Student: The target is the addiction module toxin RelE from a Chromatiales bacterium: MKLSFTSRASDDVQSIARFYARLHRSLGVDFINELYRTVSHLPANPELAPRVFRAYRRLTLRRFPYYVIYRIDREANLIRIAAVFHQHRRPDDWRGRVEEPTATYKITRIAA

The starting nanobody, numbered sequentially like the target, is: EVQLVESGGGLVQAGGSLRLSCVASGITIENGFLAWYRQPPGNERDWVATIWEDDTSYADSVKGRFTVSRDNAKNTLYLQMNSLEPEDTATYYCWDFLANIWGQGTLVTVSS

Structure prediction before any mutation:
Amino acid sequence: MKLSFTSRASDDVQSIARFYARLHRSLGVDFINELYRTVSHLPANPELAPRVFRAYRRLTLRRFPYYVIYRIDREANLIRIAAVFHQHRRPDDWRGRVEEPTATYKITRIAA
Amino acid sequence: EVQLVESGGGLVQAGGSLRLSCVASGITIENGFLAWYRQPPGNERDWVATIWEDDTSYADSVKGRFTVSRDNAKNTLYLQMNSLEPEDTATYYCWDFLANIWGQGTLVTVSS
Repeated sequence: MKLSFTSRASDDVQSIARFYARLHRSLGVDFINELYRTVSHLPANPELAPRVFRAYRRLTLRRFPYYVIYRIDREANLIRIAAVFHQHRRPDDWRGRVEEPTATYKITRIAA
Repeated sequence: EVQLVESGGGLVQAGGSLRLSCVASGITIENGFLAWYRQPPGNERDWVATIWEDDTSYADSVKGRFTVSRDNAKNTLYLQMNSLEPEDTATYYCWDFLANIWGQGTLVTVSS
């Protein structure tokens, strides 16, 4: 089972990494490395975190005050990362993003 | 199609240097979260270095000897490896984290 970031989750990651890089040069890549380390367990153990809203599950980063929101897409054989958000933000901030009934999450392919 | 293709591997004596290249096609590396991993014979892949924008991070075992960089105009990621040791013998892979795309690898063999 493979990991996939939606385009909006990819934007979350880039925005957070830029925020930390402005605070200190190395913090941007530290955040990226911690995020990867945290989500790298999901392909082998997709149900690692409990559900917190509908099919969505929430992982906690250890070193940064952020949650990772994901769901299991068994038809596509993917773990879909739908949001990365600060732990002090309200759940409504990301729930609206995932409640759009006609919206399809896109697998992000990085293009300049 | 999207590809990452590594090159520059080969046989080198201990103390020597090599520069590895990873050329991306179908995806732009400019805003990517890019990494080098290596797989020693008979072992799992180990993280080597990460680059995002101008920020870099290195495994303790390679700090001061390896430098990761990129050329956005050539859409190419580099790994400069200096002061090579026999323990650096591995197949080296480049990886785009958000796209979850791996290269096929390039073999580096460091002899005594």

Tutor: All structures and outcomes here are a model's predictions, plausible but untested by experiment.

Student: What does D55F/N100V do? In the nanobody, CDR2's Asp55 rests against target Val29, and CDR3's Asn100 grazes target Lys2 and Leu3.

Tutor: Predicted binding is greatly improved, making this the parent. Phe55 lies against target Ala21 and Arg25, and Val100 against Leu3 and Phe5. Both nonpolar replacements probably bury more surface, though their contributions can't be separated.

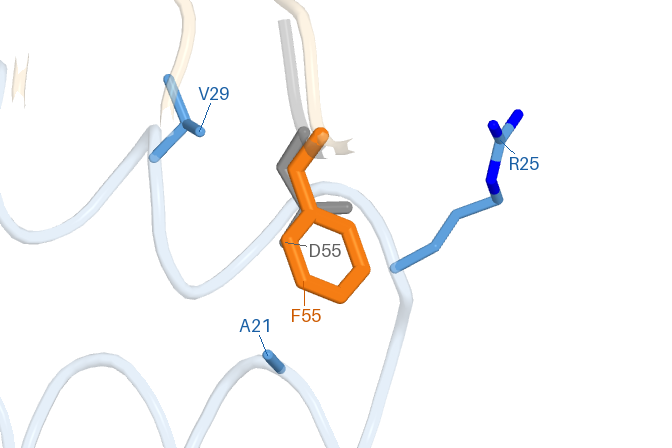
D55F near target Ala21, Arg25 and Val29, with the old side chain gray, the new orange and target residues blue. These views use one predicted model apiece and draw its polar contacts as dashes; the text goes by what most predictions agree on, which may be fewer bonds.

Student: And F33G/A99P? CDR1's Phe33 covers target Gln14, Ala17 and Ile32, while Ala99 brushes Ile107 and Arg109.

Tutor: That is expected to hurt badly, and the nanobody cannot be reliably placed. Glycine removes a large ring, and proline may distort CDR3.

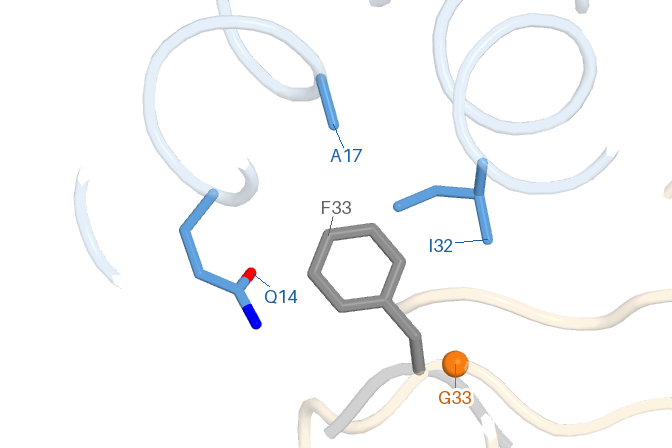
F33G beside target Gln14, Ala17 and Ile32.

Student: What about T28W/T50H? Thr28 hydrogen-bonds to target Arg109 and touches Ala111; Thr50 meets target Val29 and hydrogen-bonds to Asn33.

Tutor: Predicted binding is sharply reduced. Both replacements keep those contacts, but framework Tyr37 and Trp47 lose target Tyr36 and Asn33. Perhaps the bulkier histidine crowds its neighbors.

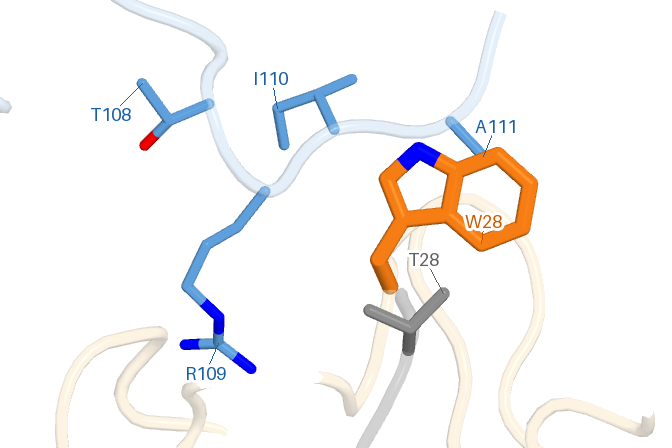
T28W alongside target Thr108 through Ala111.

Student: G26M/I29V/L98V? Gly26 bonds to target Ala111's backbone, Ile29 skims Arg109, and Leu98 nestles among target Phe5, Ser10 and Val13.

Tutor: Expect it to hurt greatly. No dependable arrangement emerges; valine may underfill Leu98's site, or CDR1 may change shape.

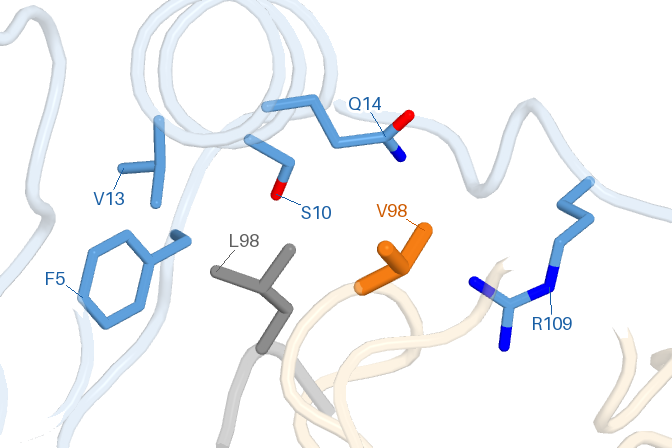
L98V near target Phe5, Ser10 and Val13.

Student: How does G32S/F55I/V100N fare? Gly32 grazes target Arg109, Phe55 covers Ala21 and Arg25, and Val100 covers Leu3 and Phe5.

Tutor: Predicted binding is much reduced. The nanobody shifts, Ser32 has no lasting partner, Ile55 trades target Ala21 for Val29, and Asn100 only skims Leu3. Lost nonpolar contact is a likely cause.

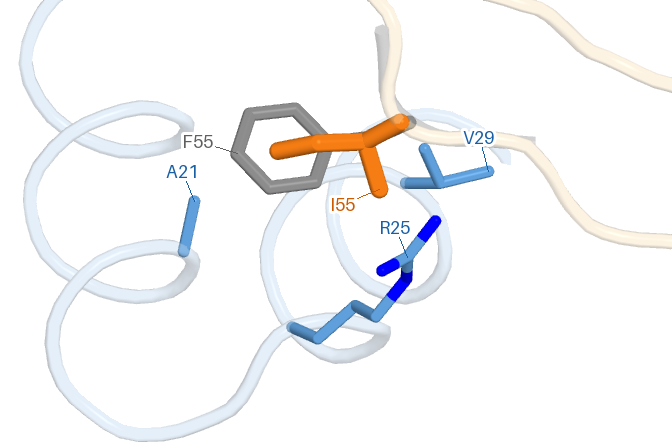
F55I with target Ala21, Arg25 and Val29.

Student: I27L/S57D/L98F? Ile27 touches target Arg109, Ser57 touches Val29, and Leu98 meets Phe5, Ser10 and Val13.

Tutor: This is expected to hurt considerably. Leu27 moves to target Ile107 and Thr108, and Phe98 adds Gln14 and Tyr105. However, Asp57 probably repels target Asp30, and the binder's Phe33 loses Gln14 and Ala17.

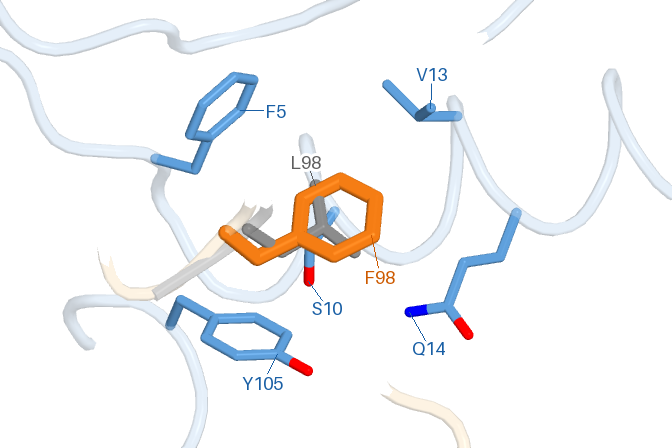
L98F among target Phe5, Ser10, Val13, Gln14 and Tyr105.

Student: Take G32A/T50S/F97K. Gly32 brushes target Arg109, Thr50 meets Val29 and Asn33, and Phe97 lies against Ile32 and Tyr36.

Tutor: Predicted binding is severely reduced, with the placement uncertain. Lysine's charge plausibly suits that hydrophobic patch poorly.

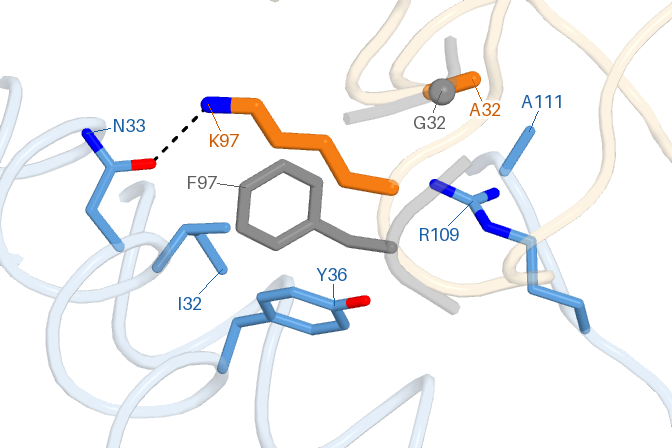
F97K and G32A with target Ile32, Tyr36 and Arg109.

Student: And D96E/F97G/V100F? Asp96 forms a salt bridge with target Arg109, Phe97 contacts Ile32 and Tyr36, and Val100 contacts Leu3 and Phe5.

Tutor: It is expected to hurt. The nanobody moves, Glu96 loses the bridge, and Gly97 merely grazes target Phe5. Phe100 reaches target Leu3 and Tyr36, apparently without making up for those losses.

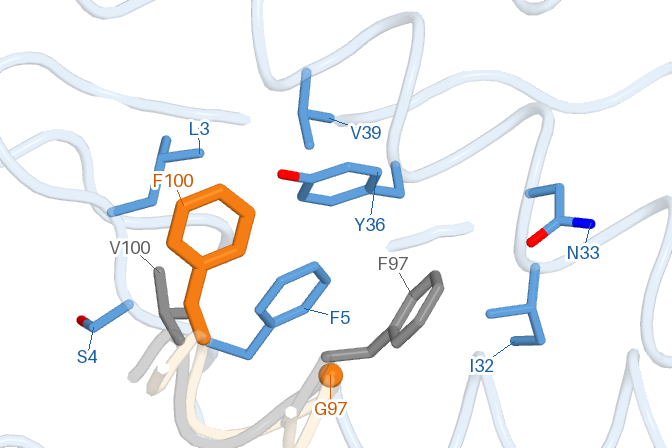
V100F and F97G near target Leu3, Phe5, Ile32 and Tyr36.

Student: What of T28R/E53K? Thr28 contacts target Arg109 and Ala111, and Glu53 pairs with target Arg18's charge.

Tutor: Predicted binding is essentially unchanged, so the parent stays. Arg28 keeps both partners, while Lys53 hardly reaches target Arg18. That salt bridge seems dispensable, unless Arg28 compensates.

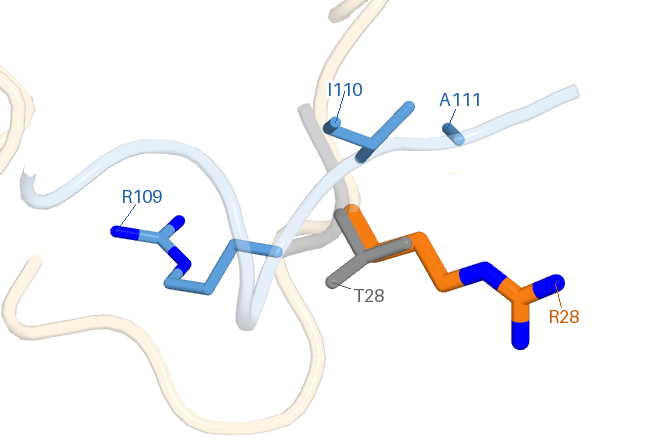
T28R beside target Arg109, Ile110 and Ala111.

Student: T28Q/F33G? Thr28 again starts at target Arg109 and Ala111, and Phe33 at Gln14, Ala17 and Ile32.

Tutor: The model expects this to hurt a lot. Gln28 only brushes target Ile110 and Ala112, and Gly33 holds nothing. Both designs with F33G suffer, suggesting the ring matters, although neither isolates it.

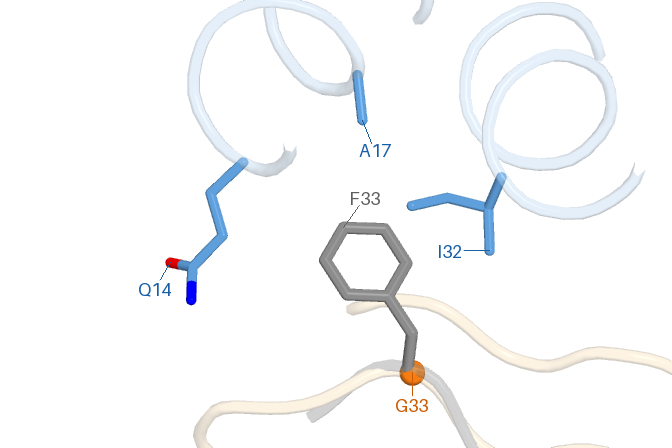
F33G facing target Gln14, Ala17 and Ile32.

Student: How about I29S/S57R? Ile29 skims target Arg109, and Ser57 rests on target Val29.

Tutor: Predicted binding is reduced. Arg57 adds target Ser26 and a salt bridge to Asp30, but Ser29 has no stable contact and Thr28 loses a hydrogen bond to target Arg109. Removing isoleucine may loosen CDR1.

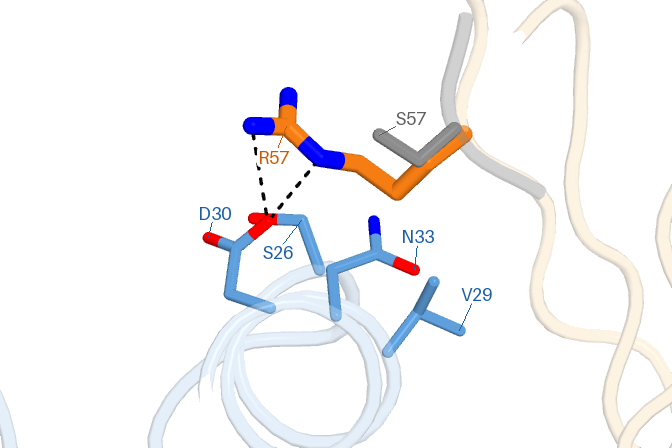
S57R with target Ser26, Val29 and Asp30.

Student: I27D/G32A/F55Y? Ile27 and, faintly, Gly32 touch target Arg109; Phe55 covers Ala21 and Arg25.

Tutor: These are expected to help, and the design becomes the parent. Tyr55 keeps the ring's partners, Asp27 and Ala32 make no lasting contacts, and Thr28 and Asp96 lose bonds to target Arg109. The contacts don't explain the gain.

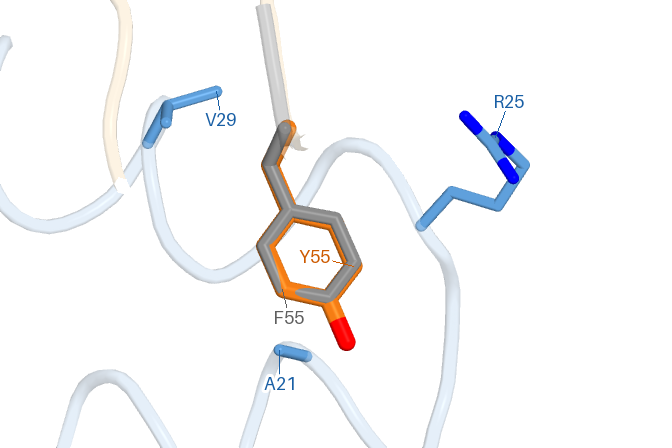
F55Y near target Ala21, Arg25 and Val29.

Student: And T50N/S57Y? Both old residues touch target Val29, and Thr50 hydrogen-bonds to Asn33.

Tutor: Predicted binding is strongly reduced. Asn50 keeps the bond and Tyr57 adds target Ser26, but framework Tyr37 and Trp47 lose their partners, as in the T50H design. This region may lack room for larger side chains.

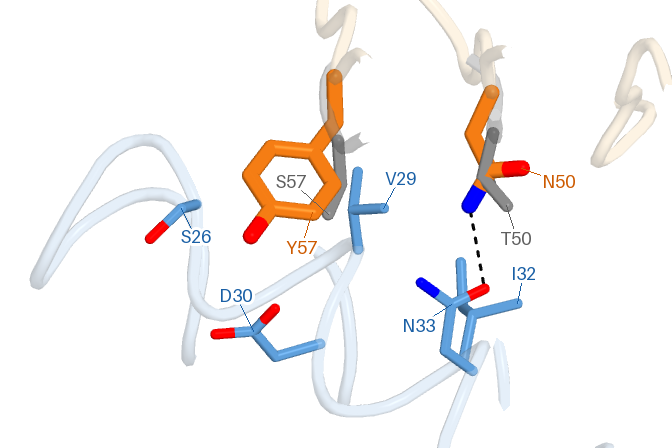
S57Y and T50N with target Ser26, Val29 and Asn33.

Student: D27E/W52L/V100W? Asp27 has no regular partner, Trp52 spans target Ala17, Arg18 and Ala21, and Val100 meets Leu3 and Phe5.

Tutor: That should hurt greatly, by the model's estimate. The nanobody shifts: Glu27 pairs with target Arg109, Trp100 adds Tyr36 and Val39, and Leu52 abandons Arg18 and Ala21 for Gly28 and Val29. The binder's Leu98 loses target Phe5. Resizing two interface residues probably spoils the fit.

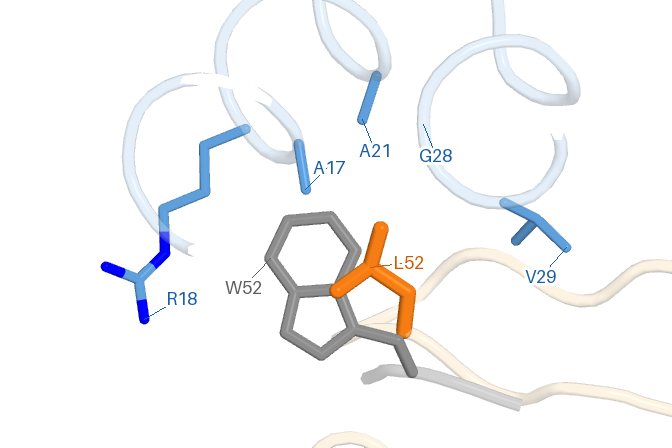
W52L among target Ala17, Arg18, Ala21, Gly28 and Val29.

Student: Consider F33L/Y55S/F97W. Phe33 covers target Val13, Gln14, Ala17 and Ile32; Tyr55 covers Ala21 and Arg25; Phe97 covers Ile32 and Tyr36.

Tutor: Predicted binding is drastically reduced, and the model settles on no arrangement. Removing two rings while enlarging another likely disrupts the packing.

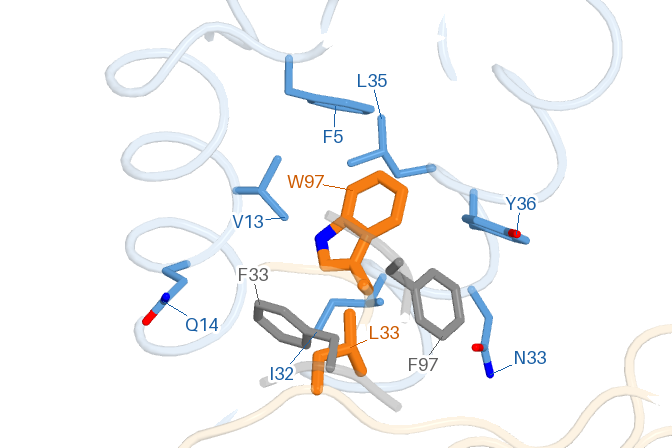
F97W and F33L near target Val13, Gln14, Ile32 and Tyr36.

Student: T28L/E53D/F97W? Thr28 now lacks a steady partner, Glu53 pairs with target Arg18, and Phe97 meets Ile32 and Tyr36.

Tutor: This is expected to hurt heavily, again leaving placement uncertain. Tryptophan may be too big at 97, though it never appears alone.

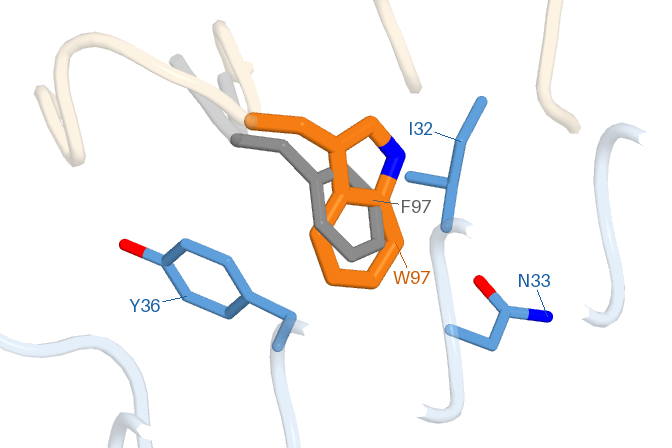
F97W beside target Ile32, Asn33 and Tyr36.

Student: What does Y55F/F97Y do? Tyr55 lies against target Ala21 and Arg25, and Phe97 against Ile32 and Tyr36.

Tutor: Predicted binding is improved, giving a new parent. Both rings keep their partners, while Tyr97 gains a hydrogen bond to target Asn33 and Trp52 gains one to Gln14. Tyrosine plausibly adds polar contact without sacrificing packing, although Y55F may also contribute.

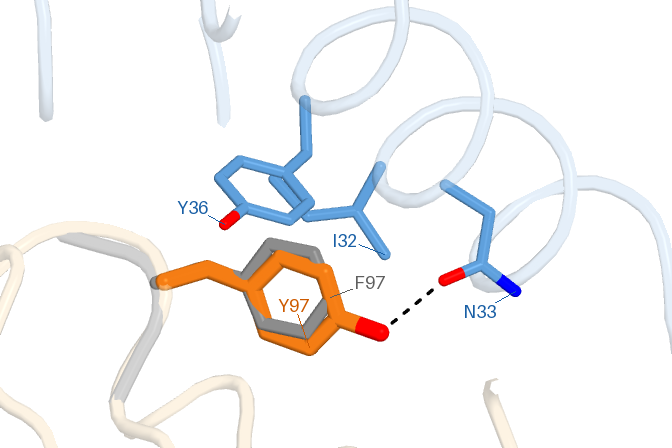
F97Y with target Ile32, Asn33 and Tyr36.

Student: Which design is best overall?

Tutor: That one, carrying I27D/G32A/D55F/F97Y/N100V, with a confidently modelled interface and far better predicted binding than the start: EVQLVESGGGLVQAGGSLRLSCVASGDTIENAFLAWYRQPPGNERDWVATIWEDFTSYADSVKGRFTVSRDNAKNTLYLQMNSLEPEDTATYYCWDYLAVIWGQGTLVTVSS

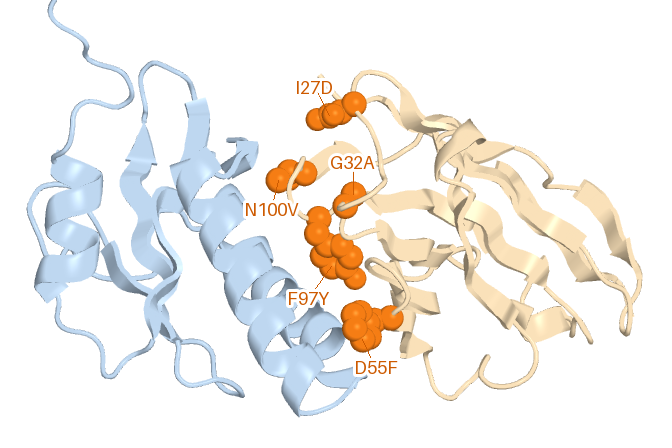
The final complex, with the target pale blue, the nanobody pale orange and side chains differing from the start as orange spheres.

Student: So what does this target want?

Tutor: The predictions favor aromatic side chains along its helices: the binder's Phe33 over target Val13, Gln14, Ala17 and Ile32; Trp52 over Ala17, Arg18 and Ala21; Phe or Tyr at 55 against Ala21 and Arg25; and Tyr97 against Ile32 and Tyr36, bonding to Asn33. Modest hydrophobic residues, Leu98 and Val100, suit the patch around target Leu3, Phe5 and Val13. Compact Thr50 and Ser57 fit by target Val29 and Asn33, where the binder's Trp47 also sits, while Tyr37 and Trp95 meet target Tyr36.

They disfavor removing those rings, tryptophan or lysine at 97, extra bulk at 50, 57 or 100, and negative charge near target Asp30. Salt bridges to target Arg18 and Arg109 look less important than a close fit. Since every design combines edits, each preference remains an inference.